Side-chain swaps in a nanobody designed against a DUF4363 family protein

Target, a DUF4363 family protein from Bacillota (possibly one domain of it): MKKELIAGTLLILLLAASYYNVYWLDRFVGELEDEVILSRACMEAGQFTDAEASLRRAIDRWIAADGYTHIFIRHSEIDSATDAFYDLLSDVKARDTESAVGSTEKVMAHLQGLVGMERPTLGSIF

Starting nanobody (VHH): EVQLQASGGGFVQPGGSLRLSCAASGYTFSDYATGWFRQAPGKEREFVSAIMSDGDGSTYYADSVKGRFTISRDNSKNTVYLQMNSLRAEDTATYYCAPLGRPFYYSSGNFLDYWGQGTQVTVSS

Co-folded model of the target and the binder:
């Protein structure tokens, strides 16, 4: 009886933790997208220092979460997104607004793909 | 469905002030970053200001409007504002509000593909 209550509590906690992880990933990706788009907006306004600062905030958050994102995301997808971030950073540092538009689209596509891969798993539970 | 509606435009003399409002349905502004953009006839759309979704609501401005425009958010009304002071003739444009990334995804290389109609601001002597 005591062991069954403990097992039930652990299952509820695991379910709650899984739901929180999906919510966290969705919020995390959204915050990255916002910083990337702000970086592009700054590039188009000629504010290159602000553009680099915004993109570096996104990259720093992406890198800092690396161990956590490997739980949910295939290693190859993480590497591809990281490469796209650094390609965009190269364009921003070169003040190449035209190339940065295309690089921004690639980063956004990678980020949108991350959210899509996660949703079907938790949506199926509910 | 998520929709954004900009309003509050009008005609003003140079040095005047206007306050633009951006109301959304279908989502909560405090959860997402919102930007103001403008487009004058014959010119490309340009960034004006943004308010981020972080807890402090960090704000950013184009150099051309720093010190004159102020972006703010009223969570109780689910509305983002752009206070425009010391208006100049070059501020004449149609002003649009849009989320920077979410809840819309931009896939075409133009992150403003899903604009609303915007609101006209005309500054004339």
């Amino acid at each position: 009886m005591k062991k069954e209550l403990i097992a039930g509590t652990l299952l509820i906690l695991l379910l709650a933790a899984s739901y929180y992880n999906v919510y966290w990933l969705d919020r995390f990706v959204g915050e990255l997208e916002d910083e990337v788009i702000l970086s592009r907006a700054c590039m188009e306004a000629g504010q290159f220092t602000d553009a680099e600062a915004s993109l570096r905030r996104a990259i720093d958050r992406w890198i800092a979460a690396d161990g956590y994102t490997h739980i949910f995301i295939r290693h190859s997808e993480i590497d591809s997104a990281t490469d796209a971030f650094y390609d965009l950073l190269s364009d921003v540092k070169a003040r190449d607004t035209e190339s940065a538009v295309g690089s921004t689209e690639k980063v956004m596509a990678h980020l949108q793909g991350l959210v899509g891969m996660e949703r079907p798993t938790l949506g199926s539970i509910f | 469905e998520v929709q954004l509606q900009a309003s509050g435009g009008g005609f003003v003399q140079p040095g005047g002030s206007l306050r633009l409002s951006c109301a959304a349905s279908g989502y909560t502004f405090s959860d997402y970053a919102t930007g103001w953009f403008r487009q004058a006839p014959g010119k490309e759309r340009e960034f004006v200001s943004a308010i981020m979704s972080d807890g402090d609501g960090s704000t950013y401005y184009a150099d051309s409007v720093k010190g004159r425009f102020t972006i703010s958010r009223d969570n109780s009304k689910n509305t983002v504002y752009l206070q425009m002071n010391s208006l100049r003739a070059e501020d004449t444009a149609t002003y649009y509000c849009a989320p920077l990334g979410r809840p819309f995804y931009y896939s075409s290389g133009n992150f403003l593909d899903y604009w609303g109609q915007g609101t006209q601001v005309t500054v004339s002597s």

The site was a mostly helical surface of the target, where a hydrophobic patch of I37, L38 and A41 lay among acidic E33, D34 and E35 and basic R40. In the starting design, the binder's CDR1 and CDR2 sat near target D34, and CDR3 reached across to I37 and R40. The framework met target L38, D50, R57 and the loop residue Q47. Numbering is sequential along each chain and follows no antibody scheme. Every structure and binding effect described here was predicted by computation, not measured.

1. The first design swapped F to Y at position 104 in CDR3, where the phenylalanine had no lasting contact with the target. It ranked worse than the starting design and was dropped. The tyrosine found no partner either, but the binder shifted. Its framework gained contacts with target L38, A41 and Q47, while binder Y61 lost a backbone hydrogen bond to target Q47 and binder K66 lost a salt bridge to target D50. Those losses may have been the cost, though the contacts did not explain the shift.

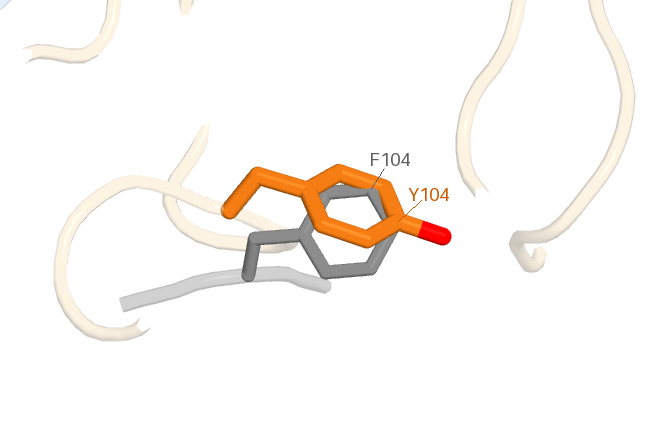
F to Y at position 104, with the old side chain gray and the new one orange; target residues, blue in the close-ups, were too distant to draw here. Only one of the repeated predictions is pictured each time, with dashes for its possible hydrogen bonds; only those that persist from model to model count as bonds in the text.

2. Binder L100 in CDR3 rested against target I37, and this design swapped L to S at that position. Predicted affinity decreased, so the leucine stayed. In a shifted pose, the serine hydrogen-bonded to target D34, binder R102 gained a salt bridge to the same residue, and binder Y105 met target E105. The added polar contacts apparently did not make up for removing a hydrophobic side chain from I37.

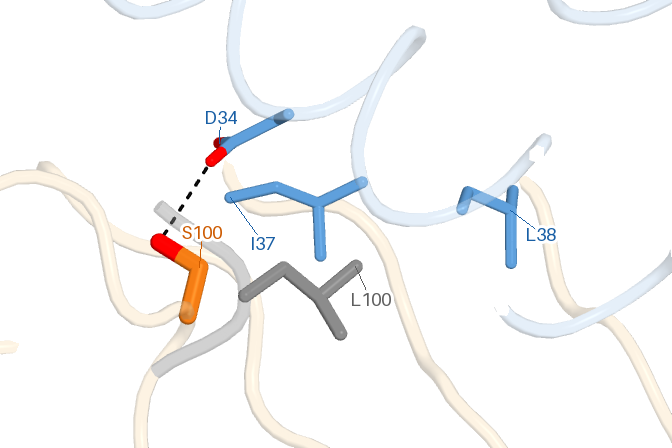
L to S at position 100, with target D34, I37 and L38.

3. In CDR2, S to G at position 53 removed a side chain that only grazed target D34. The design ranked about the same and was not kept. Glycine made no stable contact, and the binder moved, trading some contacts around target L38, Q47 and D50 for others. The serine had probably been contributing little.

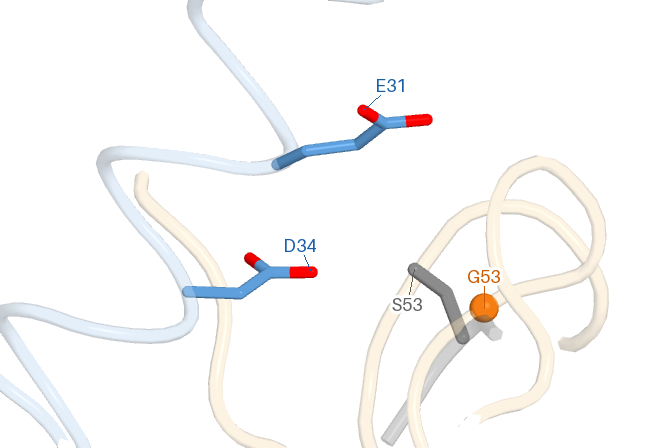
S to G at position 53, with target E31 and D34.

4. The swap of A to K at position 33 replaced a small CDR1 residue that lay against target D34. It was predicted to weaken binding greatly and was discarded. The binder could no longer be placed on the target with confidence. Although lysine complements an acidic surface in charge, it was probably too long for the space the alanine occupied.

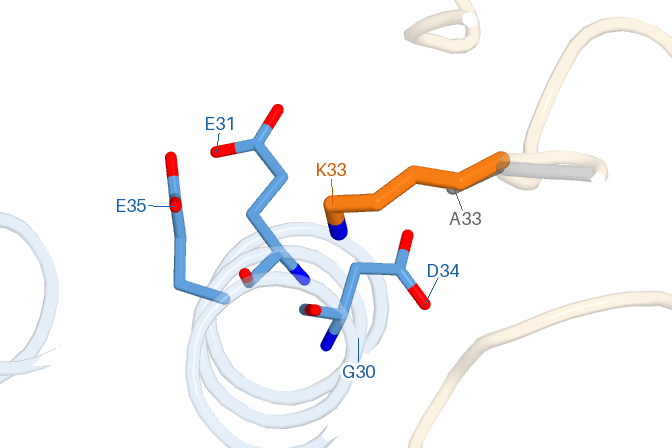
A to K at position 33, laid onto the earlier design's pose, with target G30, E31, D34 and E35.

5. Next door in CDR1, Y to Q at position 32 replaced a ring in marginal contact with target D34. Predicted affinity was essentially unchanged, and the starting design remained the best design so far. The glutamine had no consistent partner, while binder Y105 gained a hydrogen bond to target R40. The ring at position 32 seemed to add little to the interface.

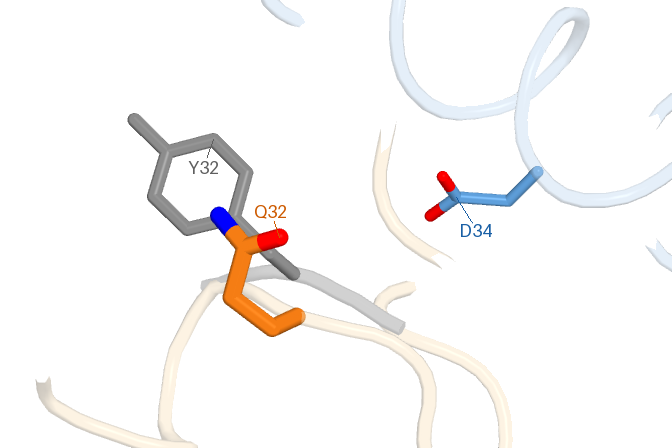
Y to Q at position 32, with target D34.

6. This design swapped A to S at position 33, where the alanine's methyl group sat against target D34. Predicted affinity increased, making this the best design so far. The serine kept the packing and added a hydrogen bond to D34, probably because a hydroxyl can reach the carboxylate with little added bulk. The pose also moved, which may have contributed. Binder F47 engaged target Q47 and D50, and binder D54 met target E31, while binder M52 and Y60 left target L38 and binder Y61 lost its bond to Q47.

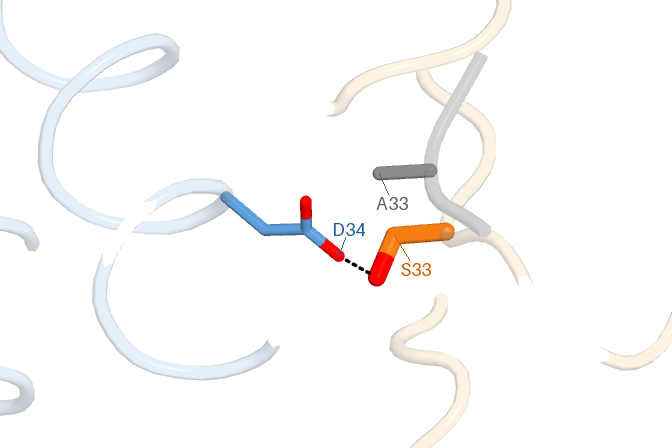
A to S at position 33, with target D34.

7. With S33 carried forward, F to Y at position 104 was tried again; the phenylalanine still had no regular partner on the target. The design ranked far worse and was dropped. It gave no reliable pose, and the contacts did not explain why an added hydroxyl should matter so much.

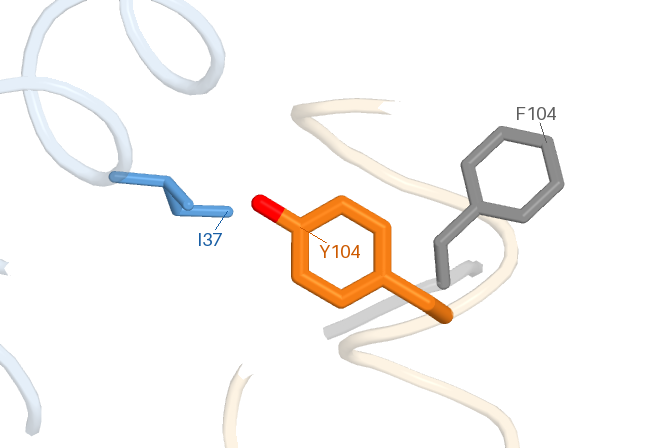
F to Y at position 104, with target I37.

8. In the best design so far, Y105 of CDR3 lay against target I37, R40, E105 and M108 and hydrogen-bonded to R40 and E105. With a swap of Y to G at position 105, predicted affinity decreased sharply, and the tyrosine was retained. No dependable complex emerged. Losing the side chain presumably removed an anchor bridging the target's helices, and glycine may also have loosened the loop.

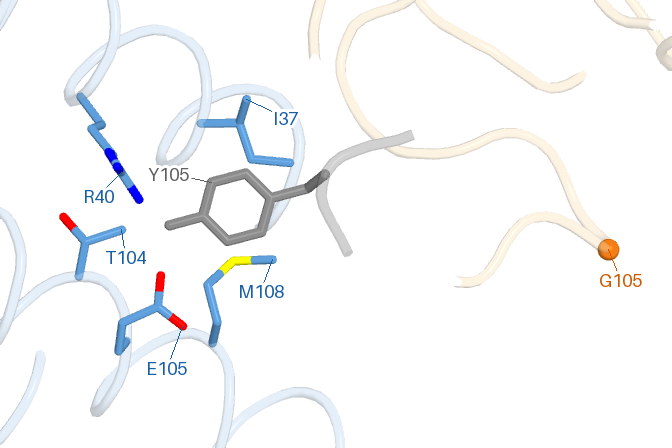
Y to G at position 105, laid onto the earlier design's pose, with target I37, R40, T104, E105 and M108.

9. The swap of S to V at position 33 replaced the serine that both touched and hydrogen-bonded to target D34. The result was expected to be a weaker binder and was set aside. Valine still touched D34 but could not form the hydrogen bond, and binder D54 lost contact with target E31. This suggested that the hydroxyl mattered beyond simply filling space.

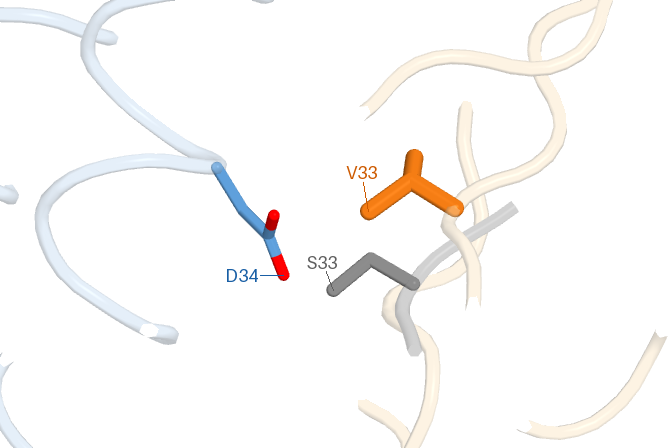
S to V at position 33, with target D34.

10. Binder D31 in CDR1 had formed a salt bridge with target R27 at the start, but by now only brushed it. Swapping D to T at position 31 left the ranking about where it was, and the aspartate stayed. Threonine made no persistent contact, so this position was probably peripheral in the current pose.

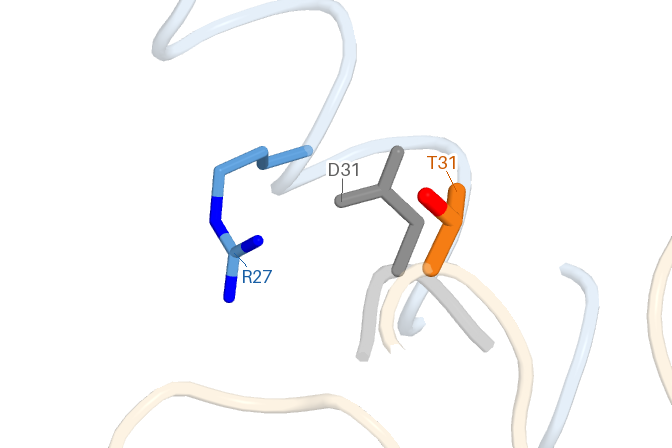
D to T at position 31, with target R27.

11. In CDR3, R to V at position 102 replaced an arginine that formed a salt bridge with target E33 and lay along E33, M108 and Q112. It also sat near the like charge of target R119. The swap was predicted to weaken binding severely and was not adopted. The binder's placement became uncertain. A short, uncharged valine probably lost both the salt bridge and the reach, outweighing any relief from repulsion.

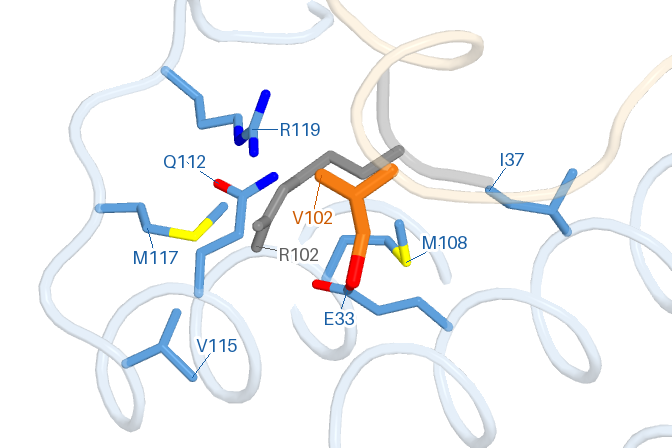
R to V at position 102, with target residues including E33, M108, Q112 and R119.

12. This design swapped S to R at position 33, the CDR1 serine hydrogen-bonded to target D34. It ranked far worse, so the serine remained. No trustworthy pose was found. As with lysine, the likely trouble was a long side chain in a tight space, however suitable its charge.

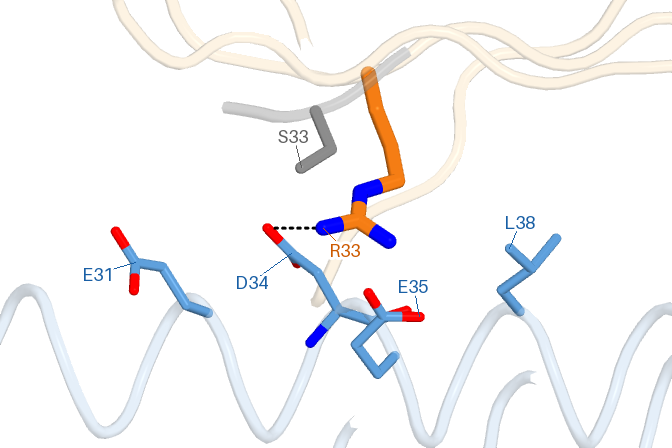
S to R at position 33, with target E31, D34, E35 and L38.

13. The swap of Y to F at position 105 kept the ring that lay on target I37, R40, E105 and M108 and removed only the hydroxyl. The tyrosine had also hydrogen-bonded to target R40 and E105. Predicted affinity decreased steeply, and the swap was rejected. The complex could not be modelled with confidence. Together with the glycine result, this implied that the ring alone was insufficient and that the hydroxyl's hydrogen bonding helped hold CDR3 in place.

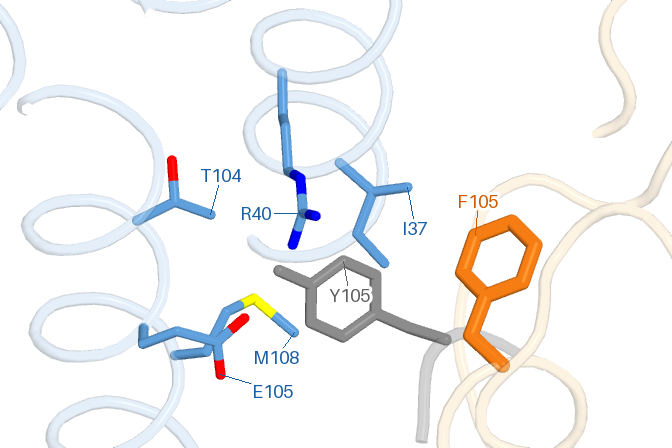
Y to F at position 105, laid onto the earlier design's pose, with target I37, R40, T104, E105 and M108.

14. Binder S53 in CDR2 now made a backbone hydrogen bond to target R27. The swap of S to R at position 53 was predicted to strengthen binding, and it joined S33 in the best design so far. The arginine lay against target G30, hydrogen-bonded to its backbone and formed a salt bridge with target D34. Unlike position 33, this position apparently left room for a long, positive side chain to extend toward the aspartate.

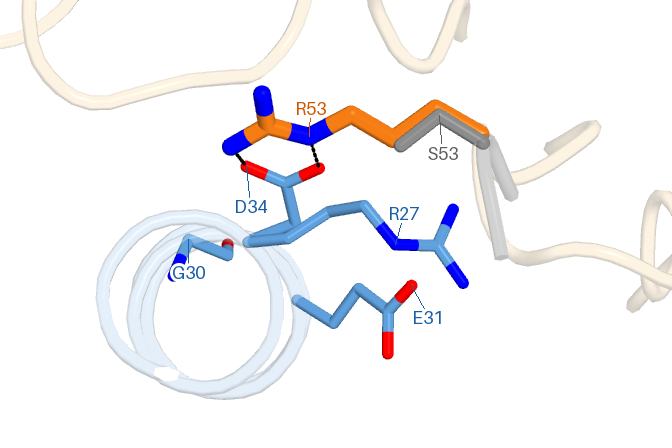
S to R at position 53, with target R27, G30, E31 and D34.

15. Also in CDR2, A to V at position 50 replaced an alanine that scarcely reached target L38. The design ranked better and became the best design so far. Valine settled against L38, as did binder F37, so fuller hydrophobic packing was the likely reason. Elsewhere, binder E46 met target Q47, binder L100 took over packing on target D34 from binder S33 and M52, and binder R102 lost contact with target M108.

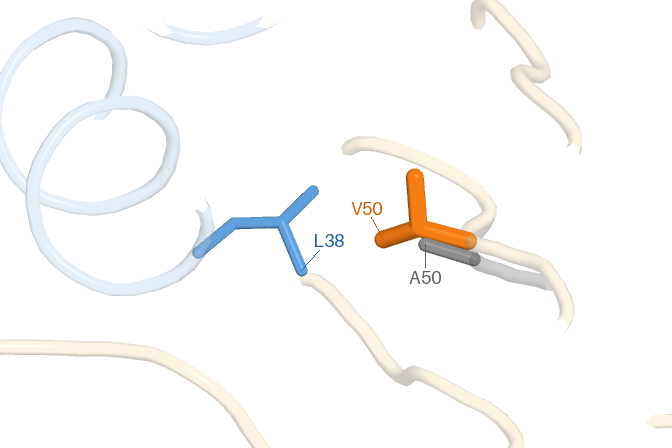
A to V at position 50, with target L38.

16. Binder F111 in CDR3 covered target I37, R40 and A41. With a swap of F to R at position 111, predicted affinity hardly moved, and the phenylalanine was kept. The arginine only skimmed target R40, and binder G101 lost its backbone hydrogen bond to target D34. Binder N110, however, gained hydrogen bonds to target R40 and E105, which may have offset the losses.

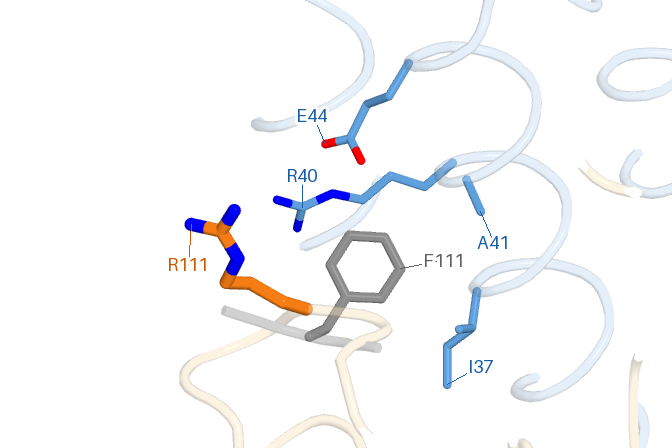
F to R at position 111, with target I37, R40, A41 and E44.

The best design overall was design 15, which carried A to S at position 33, A to V at position 50 and S to R at position 53. It ranked far better than the start, and its interface was predicted with confidence.

Its sequence: EVQLQASGGGFVQPGGSLRLSCAASGYTFSDYSTGWFRQAPGKEREFVSVIMRDGDGSTYYADSVKGRFTISRDNSKNTVYLQMNSLRAEDTATYYCAPLGRPFYYSSGNFLDYWGQGTQVTVSS

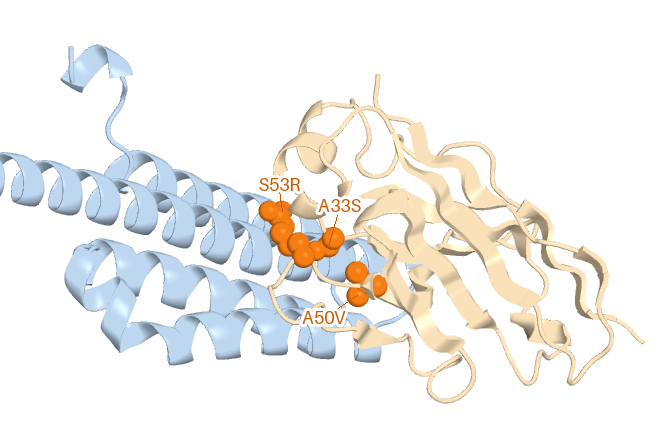
The whole final complex, with the target pale blue, the binder pale orange and the side chains that differ from the start as orange spheres.

The predictions favored a binder that surrounded target D34 with polar partners sized to their positions: a small hydrogen-bonding serine at 33 and a long, positive arginine at 53. Target L38 was best met by hydrophobic side chains, with valine at binder position 50 alongside framework F37 and F47. In CDR3, the predictions favored tyrosine at 105, hydroxyl included, against target R40 and E105, arginine at 102 against target E33, and leucine over serine at 100.

The swaps to avoid, by the same predictions, were long basic residues or valine at binder position 33, loss of the tyrosine at 105 or the arginine at 102, and tyrosine at 104, whose cost went unexplained. Binder positions 31, 32 and 111 each tolerated the one swap tried, with no predicted gain.